Design review of a minibinder against aldose 1-epimerase

The starting design is a 64-residue minibinder that rests its second helix, the long loop after it and part of its third helix against aldose 1-epimerase from Bacteroidota.

Starting design: KITREELEAMSLDELKQAWYFNRFVAKGDGSPDDDREEDLKNYVFVFEESEREGLIEAAMRFQQ

Target: MYQHQISPFGKWEKHTLSSPDGKNRLELVPGHGACVLDLVFEGISILDGYQTPQEMDSNRWSKNVVLFPFPNRLEDGTYEWDGQSYQFPINDPATNNALHGFGAKEPMRITQVELSPEGATIGCEYQNAGDNPAYPFPFTFNIQFSIDQRNQLTVLMAFQNDGEQDIPVGFGWHPYFNLGEKVDQLELQFPPCELVAIDQRMLPNGKRYDYDQFAELKTLGGTTLDNCFALRDDRVEASVYVHGEKGKMRYWQETGDNKYNFLQVFTPPYRTAIALEPMTCNVNAFNNGDGLIRLGSLESVDARFGVRFTLP

Predicted starting complex, target first:
Amino acid sequence: MYQHQISPFGKWEKHTLSSPDGKNRLELVPGHGACVLDLVFEGISILDGYQTPQEMDSNRWSKNVVLFPFPNRLEDGTYEWDGQSYQFPINDPATNNALHGFGAKEPMRITQVELSPEGATIGCEYQNAGDNPAYPFPFTFNIQFSIDQRNQLTVLMAFQNDGEQDIPVGFGWHPYFNLGEKVDQLELQFPPCELVAIDQRMLPNGKRYDYDQFAELKTLGGTTLDNCFALRDDRVEASVYVHGEKGKMRYWQETGDNKYNFLQVFTPPYRTAIALEPMTCNVNAFNNGDGLIRLGSLESVDARFGVRFTLP
Amino acid sequence: KITREELEAMSLDELKQAWYFNRFVAKGDGSPDDDREEDLKNYVFVFEESEREGLIEAAMRFQQ
Repeated sequence: MYQHQISPFGKWEKHTLSSPDGKNRLELVPGHGACVLDLVFEGISILDGYQTPQEMDSNRWSKNVVLFPFPNRLEDGTYEWDGQSYQFPINDPATNNALHGFGAKEPMRITQVELSPEGATIGCEYQNAGDNPAYPFPFTFNIQFSIDQRNQLTVLMAFQNDGEQDIPVGFGWHPYFNLGEKVDQLELQFPPCELVAIDQRMLPNGKRYDYDQFAELKTLGGTTLDNCFALRDDRVEASVYVHGEKGKMRYWQETGDNKYNFLQVFTPPYRTAIALEPMTCNVNAFNNGDGLIRLGSLESVDARFGVRFTLP
Repeated sequence: KITREELEAMSLDELKQAWYFNRFVAKGDGSPDDDREEDLKNYVFVFEESEREGLIEAAMRFQQ
């Protein structure tokens, strides 16, 4: 029987879902954006998560956090919607942009815990009353994590418009995977897609390029990625394969209408993790409309992504 | 810190790396490993020569 344990993590509670032998585990903090601290399969940690409450509170690198109501950058933190102008705080001052919305630190309540011999599920919910002047639209965000004995994590995100007017919506996640000491030795594969070109402020410039450099599994080497890729939307999902010293990982995300049609791939300069970020929309979507969801009153959208881990 | 004169002397590939990594200097994350010249050749960013001035200005601003 899978177990659910609660322990202190600074002023927050850490929730641990674990197999009986402790070899399969998920650790998260619902009270702080449902931030995931660790993911363990076969006794092997494959996630680069915050180690202390102080690190988590800093949000440095946005490790394993939710991204809503938009992923990535919003130009000058401003957008217009149905004739009104809105402003998010500038939290990426180097580029003068707002980055990753505001969901990563919001307290969520637990709505579900299901335990079985084969796996565990935890659901978290955030309700917003529409009192944020940057995004004055009432909504409900749900995130559900499921782990099982087949070394799989599945994450379901759902966004519901609780108000009476259409609202702009985007969401994603920012997982960092650690499958070896240096990412230079990782092998990476993801399907042919389009590279979203950016300007010197890290914003889309209107151009896209065919990108197939990792169409076949090959070593990352010294390659530096911090790029958004537009996935082919005529499929139901896209997969990324990462092979490293610790084992092999298949990452997948749903694609199609109102799903994760974009993938950010990021190799931070410390080079011990790779971020694979499902995104429903392009960078700056509240301004450029690319992948933006226009969500009507009481409508809801959802999308899934997940991983499966296999020993070497 | 890198000077404007040094940035102006760079190839476009070198300039885009300086532009990208200067964002991390103030956070103490620094440059990549000592063999960064080899790594410079593996960037995926696409810029045209007409964009050099914008990259120089951004790189200078990022390191402040």

All structures are computed, and the effect of each mutation is inferred from the predicted interface rather than measured.

On the binder's second helix, Trp19 lies against target Gln200 and Met202, Tyr20 and Arg23 engage target Asp226, and Phe24 meets target Trp61 and Pro269. In the loop, binder Asn42 pairs its backbone with target Thr224, binder Val44 nestles among target Leu195, Tyr211, Leu225 and Asn227, and binder Phe45 covers target Ile198. The third helix sets Phe62 against target Ala94 and Thr95. Each variant is made from, and compared with, the best design so far, called the working design.

1. The G54S variant's predicted binding parallels that of the starting design. Binder Gly54, in the third helix, only grazes target Gln200. Serine adds a small side chain that rests against it, but the contact brings no evident gain, and glycine stays.

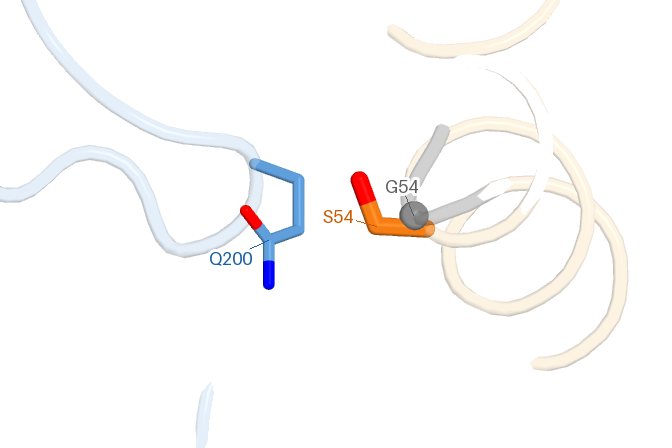
G54S beside target Gln200, with the old side chain in gray, the new one in orange and target residues in blue. These views use one predicted model apiece and draw its polar contacts as dashes; a bond that most other predictions lack is treated as absent in the text.

2. The predicted affinity conferred by Y43R, F45H and F62E trails far behind that of the working design. The three aromatic rings, two in the loop and one in the third helix, originally cover target Thr224, Ile198, Ala94 and Thr95. The variant cannot be placed reliably. Charged or polar replacements probably suit these surfaces poorly, though no one mutation can be blamed, and none is kept.

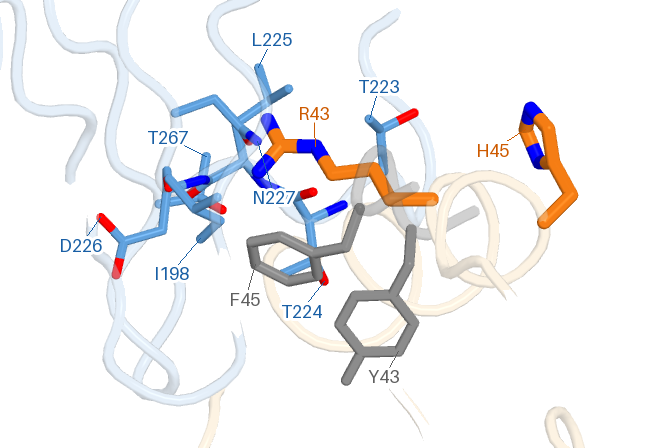
F45H and Y43R overlaid on the working design's pose, near target Ile198 and Thr224.

3. For the D29Y, D33E and V44G variant, computed affinity falls sharply. These loop mutations remove the charge that pairs binder Asp29 with target Arg60, lengthen an acid at the fringe of target Lys182, and delete the side chain seated against target Tyr211 and Leu225. Emptying that seat is a plausible cost, but there is no dependable pose to confirm it. The working design stands.

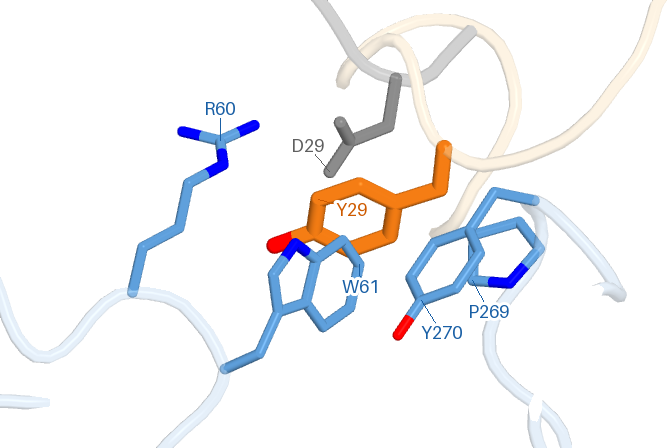
D29Y overlaid on the working design's pose, near target Arg60 and Trp61.

4. Binding after F24L and Y43P is predicted to be stronger. In the second helix, the smaller Leu24 keeps target Pro269 and lets go of Trp61. Binder Pro43 lies against target Thr224 as the tyrosine does, and its ring may stiffen the loop. Binder Lys41 gains a backbone hydrogen bond to that threonine and binder Phe45 reaches target Met202, although the salt bridge to target Arg60 is lost. Either mutation could be responsible, and both are carried forward.

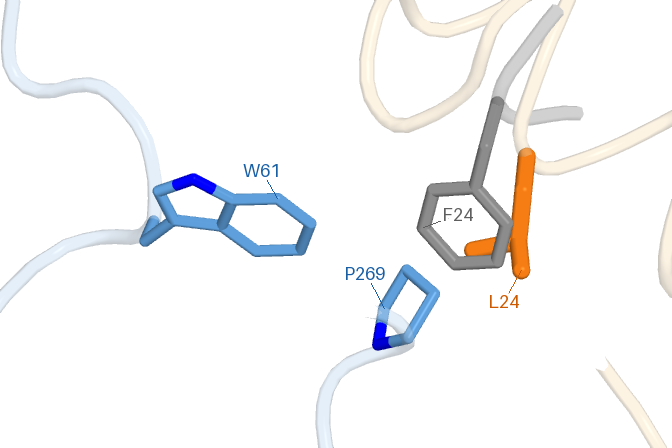
F24L with target Trp61 and Pro269.

5. The L40T variant outperforms the working design in modelled binding. Binder Leu40, in the loop, hardly reaches target Thr224 and Pro269, whereas Thr40 makes a backbone hydrogen bond with Thr224. Binder Asp29 also gains one with target Trp61. The short, branched threonine may favor a loop shape that fits the target more closely. L40T joins the working design.

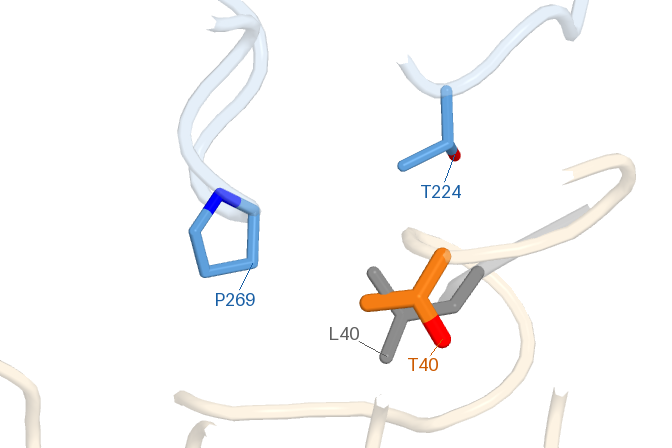
L40T with target Thr224 and Pro269.

6. The affinity expected from D29W, E51Y and G54E is far below that of the working design. Binder Asp29 lies against target Arg60 and hydrogen bonds with Trp61, while Glu51 and Gly54 of the third helix only skim target Asn205 and Gln200, respectively. Every replacement is larger, so crowding is possible, but the variant's placement is too uncertain to tell. All three are dropped.

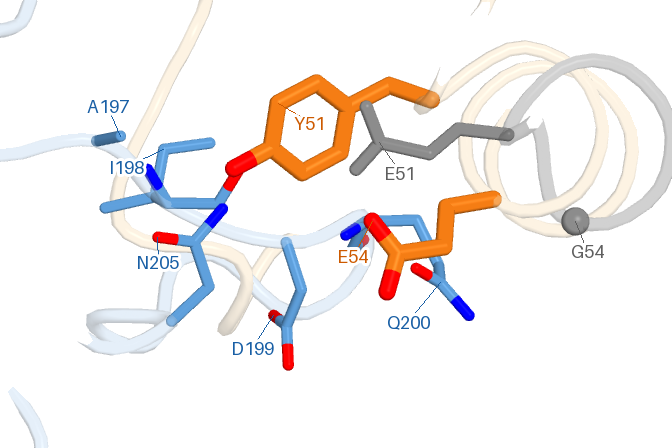
E51Y and G54E overlaid on the working design's pose, near target Ile198, Gln200 and Asn205.

7. For the K27F and P43E variant, predicted affinity falls steeply. In the second helix, Lys27 lies against target Asp92, and phenylalanine turns instead to target Trp61 and Leu99. Binder Glu43 loses proline's contact with target Thr224 and finds no steady partner. Removing a positive charge beside an acid and loosening the loop may both contribute. Neither mutation is kept.

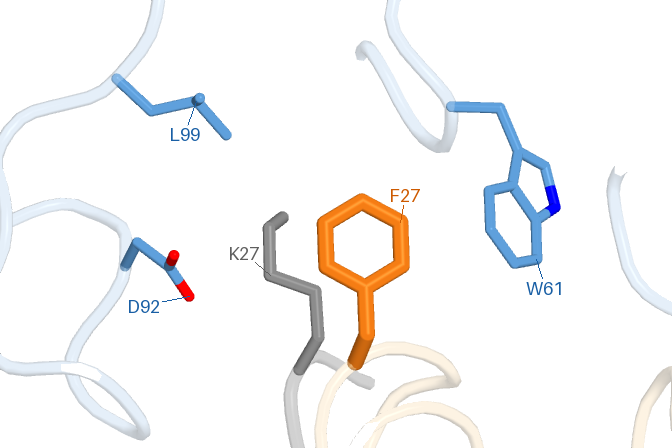
K27F with target Trp61, Asp92 and Leu99.

8. Modelled binding after R23L, G30L and F62N is about the same. Binder Leu23 gives up arginine's salt bridge with target Asp226, but removes that positive charge from beside target Arg73 and rests on Ala94 and Met202. In the loop, Leu30 reaches target Pro269, where glycine offers no side chain. Binder Asn62 loses most of phenylalanine's contact with target Ala94 and Thr95. Gains and losses may cancel, and the working design is unchanged.

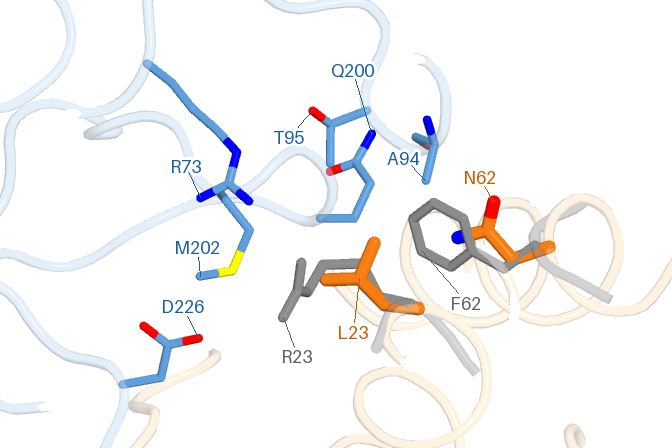
R23L and F62N with target Arg73, Ala94, Thr95, Met202 and Asp226.

9. The L24Y, A26W and T40L variant is predicted to underperform the working design by a wide margin. Binder Tyr24 adds contacts with target Trp61 and Phe266 and hydrogen bonds to Asp226, which loses its salbridge partner, binder Arg23. Trp26, on the same helix, finds no lasting contact, and binder Leu40 gives up the backbone bond to target Thr224. Reversing the helpful L40T probably explains part of the drop. The variant is set aside.

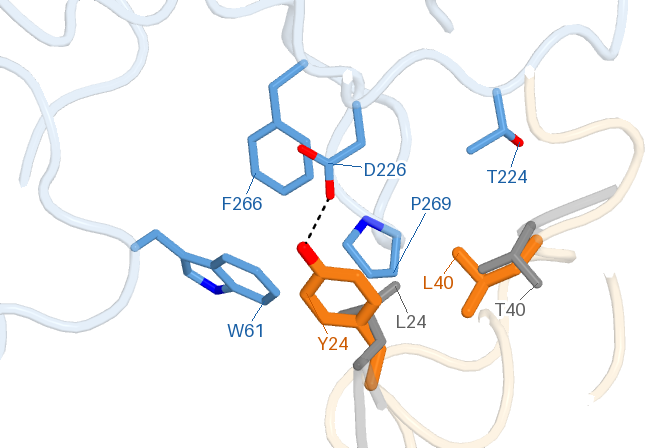
L24Y and T40L with target Trp61, Thr224, Asp226, Phe266 and Pro269.

10. The computed affinity conferred by V44R and F45N lags far behind that of the working design. Binder Val44 fits against target Tyr211, Leu225 and Asn227, and binder Phe45 covers target Ile198 and Met202. No trustworthy pose emerges for the variant. A long charged side chain and a small amide seem poor substitutes on these largely nonpolar patches, and both original residues stay.

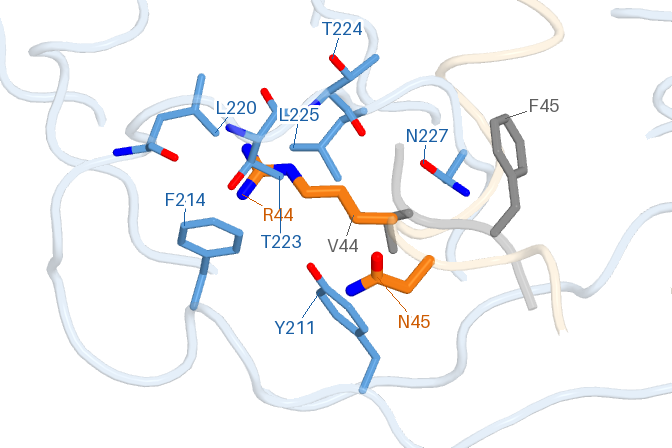
V44R and F45N overlaid on the working design's pose, near target Tyr211, Leu225 and Asn227.

11. For the L24P and F62I variant, expected affinity drops greatly. In the working design, Leu24 touches target Pro269 and Phe62 covers target Ala94 and Thr95, but their replacements cannot be located with confidence. Proline lacks the backbone hydrogen that a helix uses and may distort the second helix, though F62I could share the cost. Neither is retained.

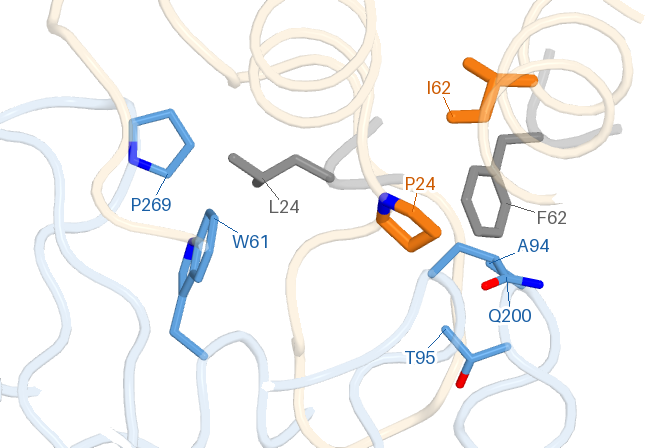
L24P and F62I with target Trp61, Ala94, Thr95 and Pro269.

12. Binding after L24F, K27N and D29Y is predicted to be weaker. Binder Phe24 adds contacts with target Trp61 and Phe266, and binder Asn27 hydrogen bonds to target Asp92 and Ala94. However, binder Tyr29 lacks aspartate's hydrogen bonds to target Trp61, and binder Lys41 loses its backbone pairing with target Thr224. The lost bonds may matter more than the added contacts. The working design stands.

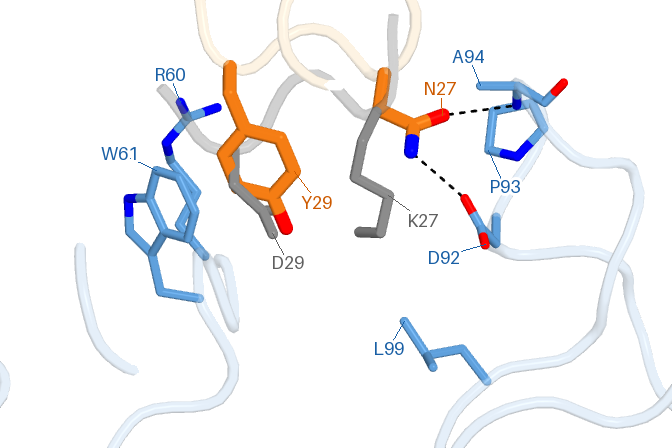
D29Y and K27N with target Arg60, Trp61, Asp92 and Ala94.

13. The R23L, G30L and E51Q variant's predicted binding surpasses that of the working design. Binder Leu23 keeps target Met202 while shedding arginine's charge, and binder Leu30 again meets target Pro269. Binder Gln51 hydrogen bonds to the backbone of target Ile198, whereas glutamate only brushes target Asn205. Binder Lys41 also gains a salt bridge with target Asp184. Variant 8 has the same two leucines, so the advantage over it may come from gaining Gln51, keeping Phe62, or both. All three mutations are carried forward.

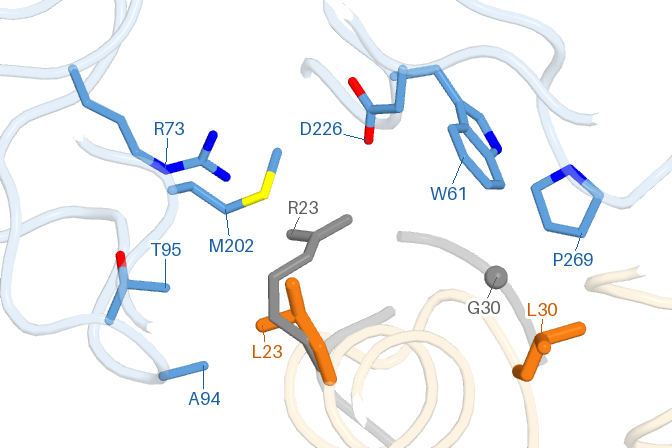
R23L and G30L with target Arg73, Met202, Asp226 and Pro269.

14. The modelled affinity conferred by D39E, V44N and L55I roughly equals that of the working design. Binder Asn44, close to valine in size, preserves its packing and backbone bonds and adds hydrogen bonds to target Tyr211 and Asn227. These may only repay the cost of taking an amide out of water. Glu39 stays peripheral in the binder's loop, and Ile55 in its third helix draws back from target Gln200. None is adopted.

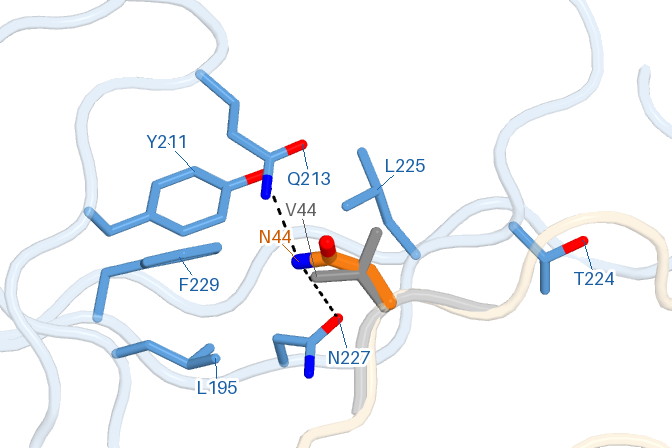
V44N with target Tyr211, Leu225 and Asn227.

15. For the G54A variant, predicted affinity stays about level. The added methyl group turns a glancing contact with target Gln200 into a fuller one. As with serine, a small side chain seems tolerated without benefit, so binder Gly54 remains.

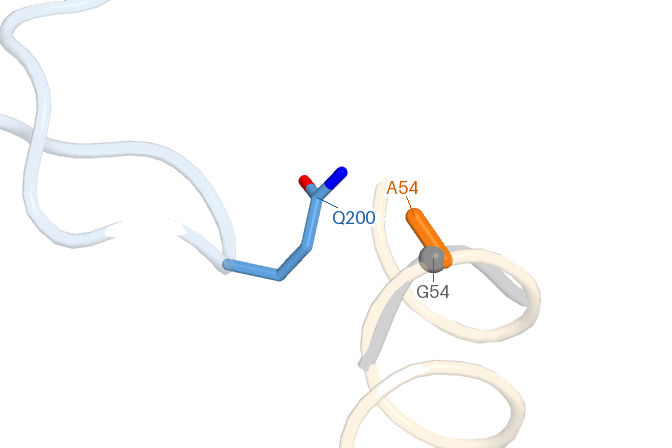
G54A with target Gln200.

The best design overall is variant 13, which carries R23L, F24L, G30L, L40T, Y43P and E51Q. It has a confidently modelled interface and is predicted to bind far better than the starting design.

Final design: KITREELEAMSLDELKQAWYFNLLVAKGDLSPDDDREEDTKNPVFVFEESQREGLIEAAMRFQQ

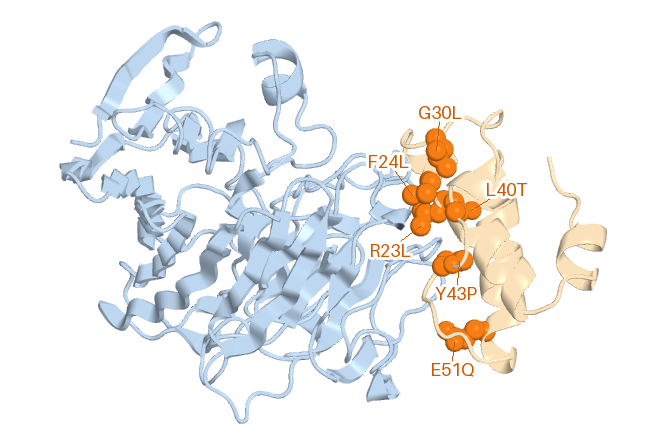
The final complex, with the target in pale blue, the binder in pale orange and side chains that differ from the start as orange spheres.

The predictions favor a binder loop that pairs its backbone with target Thr224 through Lys41, Asn42 and Val44, apparently supported by Thr40 and perhaps Pro43. Binder position 44 suits a compact side chain, valine or asparagine, against target Tyr211 and Leu225, while phenylalanine at 45 covers target Ile198 and Met202.

On the second helix, Trp19 and Tyr20 hold target Gln200, Met202 and Asp226, though no variant tests them. The favored combination also has binder leucines at 23, 24 and 30, Lys27 beside target Asp92, Asp29 against target Trp61, Gln51 donating a hydrogen bond to target Ile198, and Phe62 on target Ala94. Binder position 54 accepts glycine, alanine or serine.

The predictions disfavor proline within the second helix, charged residues at binder position 43, glycine or arginine at 44, polar replacements at 45, and aromatic rings at 24, 27 or 29, even where they add contacts. Each of these cautions rests on variants with several mutations, so the cost of any one substitution remains an inference.